# Two Helices on a Four-Helix Bundle: Reading a Minibinder Interface

The target is a four-helix bundle protein from an unclassified member of the Planctomycetota. The binder is a 66-residue minibinder: two helices joined by a loop. Structures and binding outcomes alike are computed here; nothing was measured, so whether any of these designs binds is unknown.

Target sequence: MSGTSYRDLEVWQSSMDLAVECYNLTKEIPQGENDALAGQLQRTAASIPATIAKGQAMQNPKEFFNHLSIANGSVAELETYLQIAERLDYIDSDHIKQLKQKAETIAASISRLQKPFADKIQQ

Starting design: NEEELEEAKERFFFLADIQDRVIDELDNEEDEDSEEARRIREEAREINAELWYYFQKIIRLIEEQQ

Predicted starting complex, target first:
């Protein structure tokens, strides 16, 4: 019997990297007028790896699958906030493109992990 | 190893079908505190441990295929 830590999951490791990069990116957002956007970016970015870890800790395939779906929803939410920041010219477009690509890669990884179980668990 | 992944999937879904039957058996127990209900719950927990093992193995194998 082996307790596999969520820390061993590549999808968790990648989402941690994304979250840190998003925190650093929010430093480009003008302070004072848009603290809510910066805060939403940070909270949503952190929620992705946190949700993956929570799902793994429940030690139940259905719960992990469901938490992956929630995390994927948070990826879409994060991409939305990144797009808003770009359209407001708060963040450099090249930095946005890099982070959106990392987010897309994470979403694809989540889908790939869910695919073998979709018929049984999605019901 | 694609063969190892497919074997793990086969084992996972076989156990998942057994678990569905065990849960149905538990739902049919009139007295949830009976010794029979307790035995069935223990069986369900053991099967869940195996399901979790193969689930994690499948996840690792998918990530390793990159």
């Amino acid at each position: 019997m082996s307790g596999t830590s969520y820390r061993d999951l590549e999808v968790w490791q990648s989402s941690m990297d994304l979250a840190v990069e998003c925190y650093n990116l929010t430093k480009e957002i003008p302070q004072g007028e848009n603290d809510a956007l910066a805060g939403q970016l940070q909270r949503t970015a952190a929620s992705i790896p946190a949700t993956i870890a929570k799902g793994q800790a429940m030690q139940n395939p259905k719960e992990f699958f469901n938490h992956l779906s929630i995390a994927n929803g948070s990826v879409a939410e994060l991409e939305t906030y990144l797009q808003i920041a770009e359209r407001l010219d708060y963040i450099d477009s090249d930095h946005i493109k890099q982070l959106k690509q990392k987010a897309e890669t994470i979403a694809a990884s989540i889908s790939r992990l869910q695919k073998p179980f979709a018929d049984k668990i999605q019901q | 190893n694609e063969e190892e992944l497919e074997e793990a999937k086969e084992r996972f879904f076989f156990l998942a079908d057994i678990q569905d039957r065990v849960i149905d058996e538990l739902d049919n127990e009139e007295d949830e505190d009976s010794e029979e209900a307790r035995r069935i719950r223990e069986e369900a927990r053991e099967i869940n441990a195996e399901l979790w093992y193969y689930f994690q193995k499948i996840i690792r194998l998918i990530e390793e295929q990159q």

## How the starting design sits

Both binder helices touch the target. At the centre is a greasy patch made by the target's P61, F64, L113, P116 and F117. Binder residues F12 and F13 reach it from helix 1, and W52, F55, I58, I59 and I62 reach it from helix 2. W52 also covers the target's Q56, Q59 and N60.

Charge and polarity frame that patch. On helix 1, D17 and D20 form salt bridges with the target's K120, while K9 rests on P116. On helix 2, Q56 hydrogen-bonds to the target's own Q56. Farther along, the side chain of E63 hydrogen-bonds to the backbone of the target's E10 and V11, although it sits close to the like charge of E10.

Each round below made a few substitutions together in the current baseline, the best design so far.

## Helix 1 beside P116 and K120

Round 1 combined K9V, N48T and I58V. K9 packed against the target's P116, N48 made only light contact with Q59, N60 and P61, and I58 lay on F117. Computed binding went down, and the starting design remained the baseline. V9 made only slight contact with P116 and T48 had no steady partner, while V58 touched both P116 and F117. Elsewhere, F13 lost its contact with F117 and W52 lost F64. Those losses at the greasy patch may have contributed, but the round cannot say which substitution caused them.

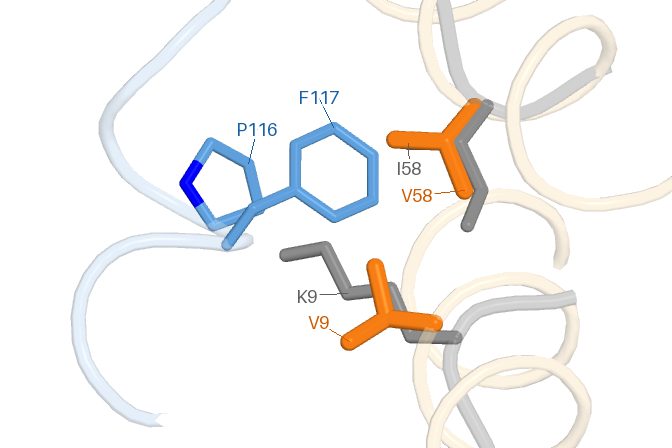
Close-up of K9V and I58V near the target's P116 and F117, with old side chains in gray, new ones in orange and target residues in blue. Dashes in these pictures mark polar contacts in a single prediction; only those that persist from model to model count as bonds in the text.

Round 2 paired D20L with L51M. D20 held a salt bridge with the target's K120, and L51 lightly touched P61. Computed binding went down again, so the baseline was unchanged. L20 found no steady contact, while M51 kept the same light touch on P61. A likely factor is that leucine, having no charge, cannot pair with the lysine.

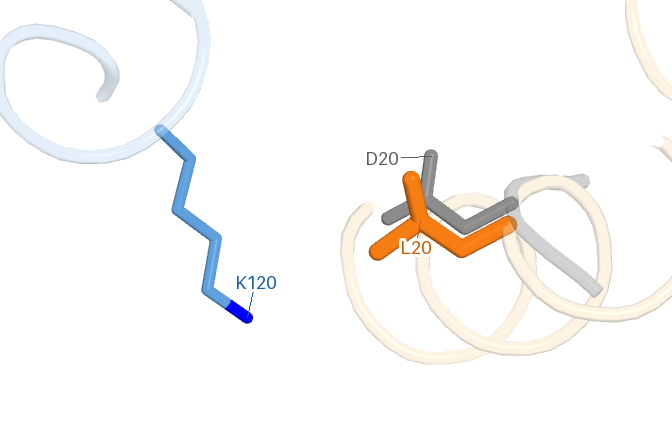
Close-up of D20L near the target's K120.

## The greasy centre: positions 55, 12 and 59

Round 3 brought in F55Q, Q56K and E63N. F55 packed on the target's P61, F64 and F117, Q56 bonded to the target's Q56, and E63 held the backbone at E10 and V11. Computed binding fell by a large margin, and the baseline stood. The model gave no placement reliable enough to read new contacts from. Putting polar glutamine where an aromatic ring had met greasy residues probably hurt, but three substitutions changed at once and their shares cannot be separated.

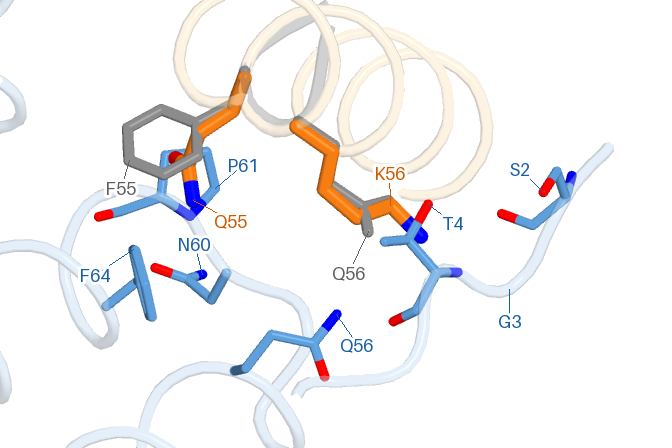
Close-up of F55Q and Q56K, with the variant laid onto the earlier design's pose, near the target's Q56, P61 and F64.

Round 4 tested F12V with I59W. F12 packed on the target's P61 and F117, and I59 on F64 and L113. The computed result was far worse, leaving the baseline in place. Again there was no dependable pose to interpret. One substitution shrank a greasy side chain and the other enlarged one, so a poorer fit at the patch is a reasonable guess, with no way to tell which mattered more.

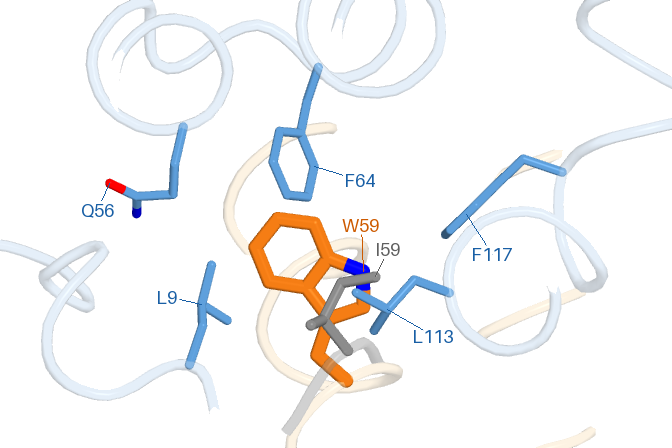
Close-up of I59W near the target's F64, L113 and F117.

Round 5 joined F13K and F55M. F13 touched the target's F117 and K120, while F55 again covered P61, F64 and F117. Computed binding went up, and this pair was carried into a new baseline. M55 kept all three of the old ring's contacts, plausibly because methionine is also greasy. K13 stayed against K120 but gave up F117. I58 gained P116 and I59 gained F117, while D20 lost its salt bridge. The contacts do not explain why a lysine should do well beside another lysine.

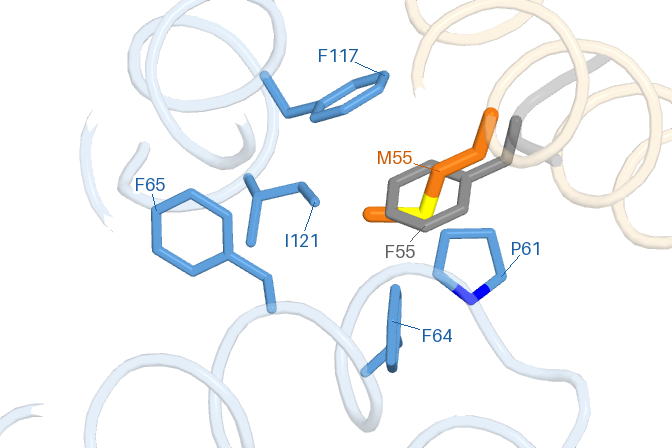
Close-up of F55M near the target's P61, F64 and F117.

## Tryptophan at 52 and 55

Round 6 put N48T, W52Q and M55W into the new baseline. N48 had its light contacts with the target's Q59, N60 and P61; W52 spread over Q56, Q59, N60, P61 and F64; M55 held P61, F64 and F117. Computed binding dropped steeply, so the baseline did not move. Q52 kept only Q59, and T48 had no steady contact. W55 touched everything M55 had, plus Q59 and N60, and the side chain of binder Q56 gained hydrogen bonds to T4. I59, however, lost F117. Losing the broad, greasy surface of W52 may have cost more than the new contacts returned.

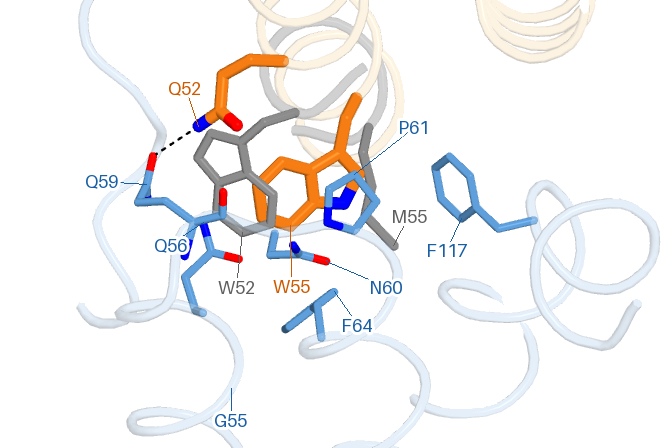
Close-up of W52Q and M55W near the target's Q59, N60, P61, F64 and F117.

Round 7 tried M55W again, now with L51T and I59M. L51 brushed the target's P61, M55 sat on P61, F64 and F117, and I59 reached F64, L113 and F117. The outcome was much worse in the computation, and the baseline held. No trustworthy pose emerged, so the contacts cannot explain the drop. Tryptophan is much bulkier than methionine, and crowding at position 55 is one possibility.

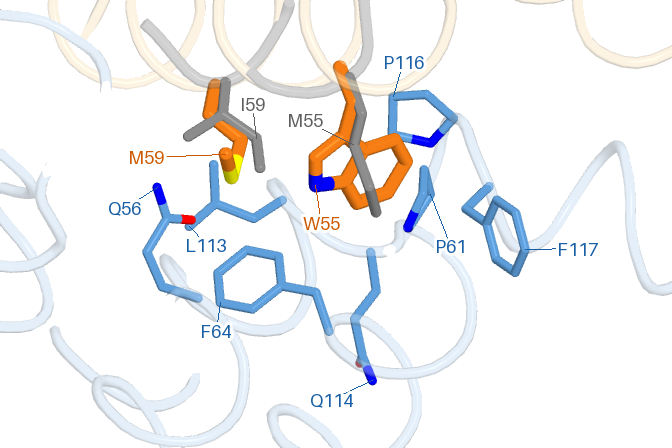
Close-up of M55W and I59M near the target's P61, F64, L113 and F117.

## Positions 9, 56 and 58

Round 8 made K9V, Q56M and I58T. K9 lay on the target's P116, Q56 bonded to the target's Q56, and I58 touched P116 and F117. Computed binding went up, and all three substitutions joined the baseline. V9 kept P116, T58 kept both of its neighbours, and M56 exchanged the hydrogen bond for packing against F64. That greasy contact may have helped, since methionine suits a phenylalanine neighbour, but the round does not isolate it.

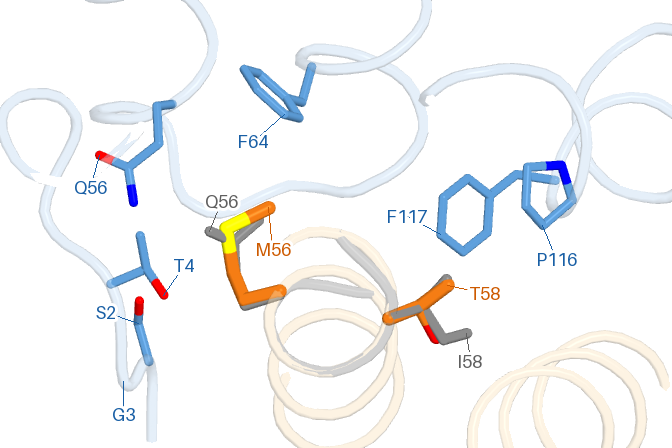
Close-up of Q56M and I58T near the target's F64, P116 and F117.

## The loop and the outward faces

Round 9 changed Q19K, S34G and I40L. None of the three old residues had a steady target contact; S34 lies in the loop, Q19 on helix 1 and I40 on helix 2. Computed binding stayed about the same, and the baseline was kept. The new residues had no target contacts either, which fits the flat result. The one gain was a hydrogen bond from the side chain of Q66, at the binder's end, to the target's R112.

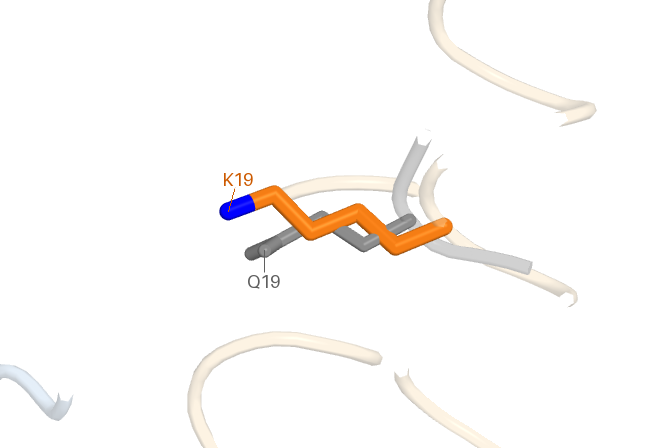
Close-up of Q19K, where no target residue is close enough to be drawn.

## The E63 end of helix 2

Round 10 coupled K13S with E63L. K13 rested on the target's K120, and E63 packed on L9 and E10 while its side chain bonded to the backbone of E10 and V11. Computed binding went down, and neither substitution was carried forward. S13 still met K120, but L63 had only light contact with E10, R112 and L113, and I62 lost L113. Leucine's side chain cannot form hydrogen bonds, so the loss of E63's bonds is a likely part of the decline.

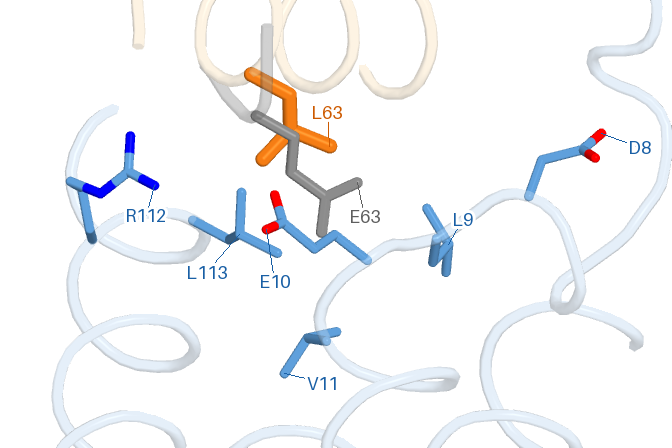
Close-up of E63L near the target's L9, E10, V11, R112 and L113.

Round 11 introduced V9L, R45D and Q65M. V9 packed on the target's P116, while R45 and Q65 had no steady contact. Computed binding was essentially level, and the baseline remained. L9 reached F117 as well as P116, but T58 gave up P116. D45 and M65 still touched nothing steadily. Valine and leucine are both greasy, which may be why position 9 tolerated the exchange.

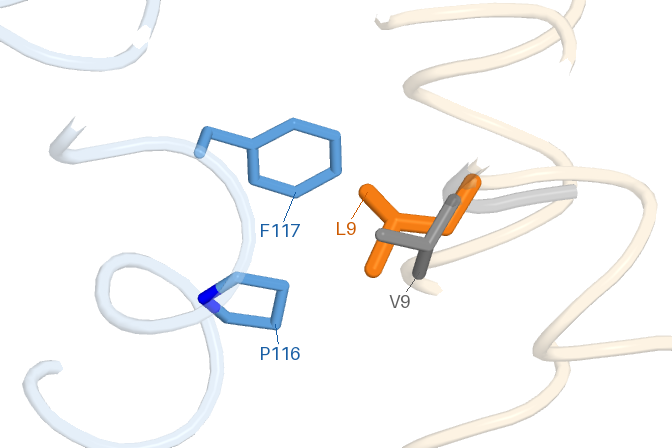
Close-up of V9L near the target's P116 and F117.

## The helix 1 face: positions 12, 16 and 17

Round 12 grouped F12V, A16L and R60M. In this baseline F12 packed on the target's P61, F117 and I121, A16 sat on K120, and R60 had no steady partner. Computed binding went down, so the baseline stayed put. V12 kept only F117. L16 touched K120 and I121, and M60 found T4 and D8. There were other gains: V9 reached F117, the side chain of K13 bonded to the backbone of P116, and D20 formed a salt bridge with the target's K62. Against them, M55 lost F64, T58 lost P116 and I59 lost F117. The smaller side chain at 12 probably left the greasy patch less well covered.

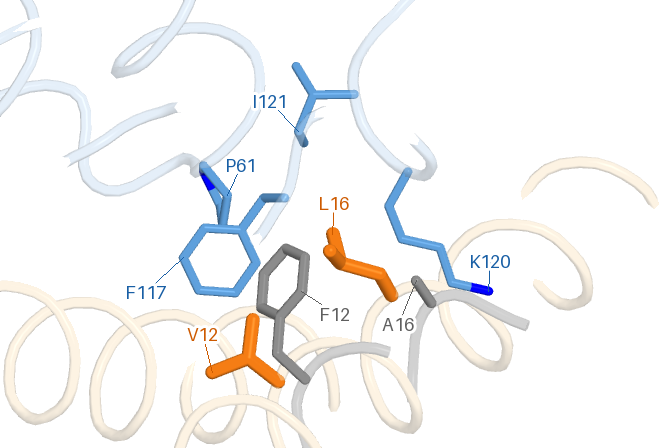
Close-up of F12V and A16L near the target's P61, F117, K120 and I121.

Round 13 set A16V, D17L and M55A together. A16 packed on the target's K120, D17 held a salt bridge with the same lysine, and M55 covered P61, F64 and F117. The computed outcome was far worse, and the baseline survived. A55 kept only P61, V16 had no steady contact, L17 made slight contact with K120, and I59 lost F117. Alanine is probably too short to replace methionine here, though the lost salt bridge may matter too.

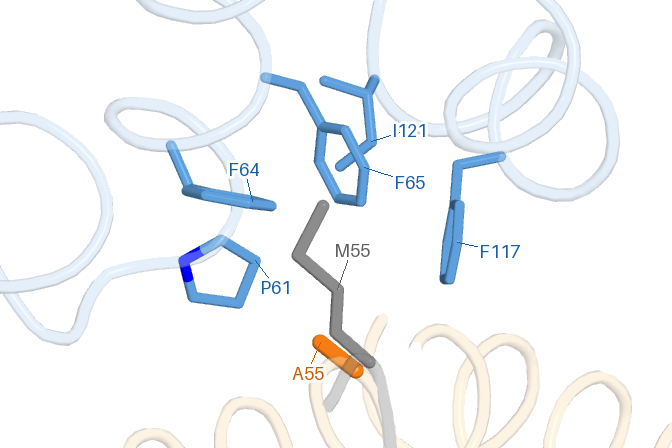
Close-up of M55A near the target's P61, F64 and F117.

## Loop and helix 2, away from the patch

Round 14 paired E32P, in the loop, with Q65M, near the end of helix 2. Neither old residue had a steady target contact. Computed binding was roughly unchanged, and the baseline carried on. P32 and M65 stayed clear of the target as well, consistent with the level outcome. M56 gained a contact with the target's Q56.

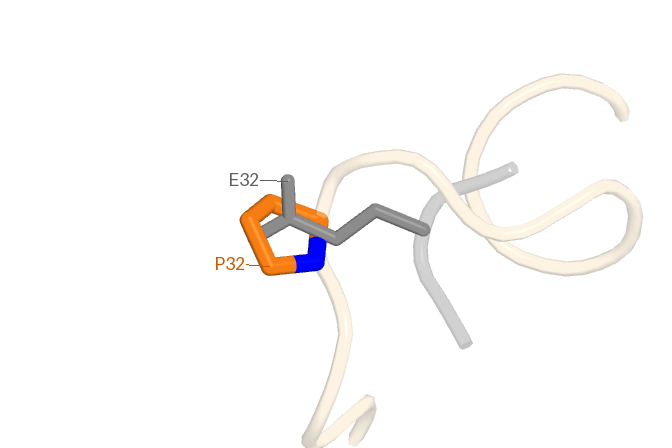
Close-up of E32P, where no target residue is close enough to be drawn.

Round 15 made N48Q and Y53F. N48 had light contact with the target's Q59, N60 and P61, while Y53 had no steady contact. Computed binding barely shifted, and the baseline was retained. Q48 formed a hydrogen bond to N60, and F53 still lacked a target partner. The added bond brought no clear predicted benefit, and the contacts do not show why.

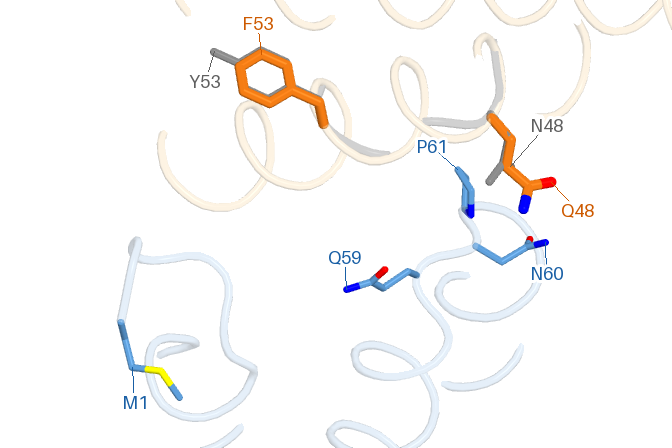
Close-up of N48Q and Y53F near the target's Q59, N60 and P61.

## K120 and the centre together

Round 16 combined A16N, D17E and M55Y. A16 and D17 both met the target's K120, the latter through a salt bridge, and M55 packed on P61, F64 and F117. Computed binding went down sharply, and the baseline was not replaced. Y55 held all of M55's contacts and added I121, yet E17 had no steady contact and N16 only grazed K120. T58 lost P116 and I59 lost F117. Glutamate has the same charge as aspartate but is longer, so size may matter at 17; the separate effects remain unknown.

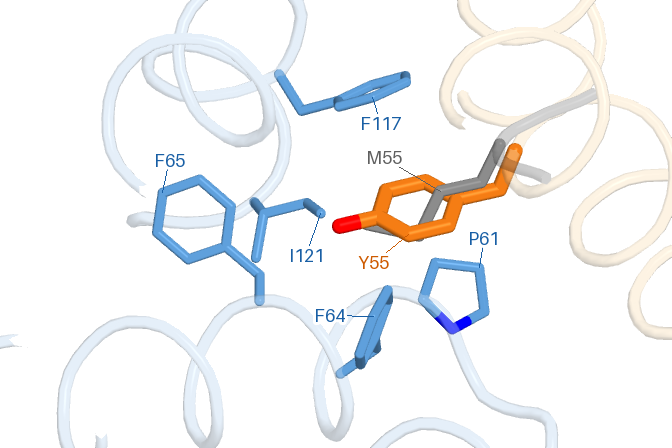
Close-up of M55Y near the target's P61, F64, F117 and I121.

## The best design

The best-ranked design was the baseline set in round 8. It carries K9V, F13K, F55M, Q56M and I58T, and its computed binding is better than the starting design's.

Final design: NEEELEEAVERFKFLADIQDRVIDELDNEEDEDSEEARRIREEAREINAELWYYMMKTIRLIEEQQ

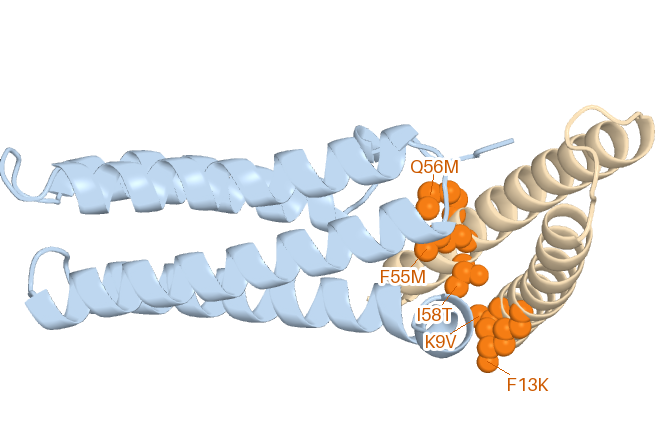
The whole final complex, with the target in pale blue, the binder in pale orange and the side chains that differ from the start as orange spheres.

## What this target wants from a binder

The predictions favor a greasy centre on helix 2, facing the target's P61, F64, L113 and F117. Position 55 is the best-sampled spot: methionine was in the best design, while glutamine, tryptophan, alanine and tyrosine all appeared in rounds that fell far. Each had company, so the preference for a greasy, medium-sized side chain is strong but not isolated. The broad tryptophan at 52 and isoleucine at 59 also look worth keeping, as does phenylalanine at 12 on helix 1.

Around that centre, the predictions favor small or medium greasy residues at 9, against P116, and methionine at 56, near F64. Threonine was accepted at 58. Beside K120, aspartate at 17 and a small alanine at 16 are the safer choices, and aspartate at 20 is worth retaining. Lysine at 13 belongs to the best design, for reasons the contacts leave open. At 63, glutamate's bonds to the backbone of E10 and V11 appear to outweigh its closeness to E10's charge.

What to avoid, on this evidence, is a polar or badly sized side chain at the centre, or the loss of acidic groups facing K120. More contacts did not guarantee a better prediction: tryptophan and tyrosine at 55 touched plenty in rounds that still fell. Positions without steady target contact, such as 19, 32, 34, 40, 45, 53 and 65, tolerated the changes tried, so they offer freedom but little predicted gain.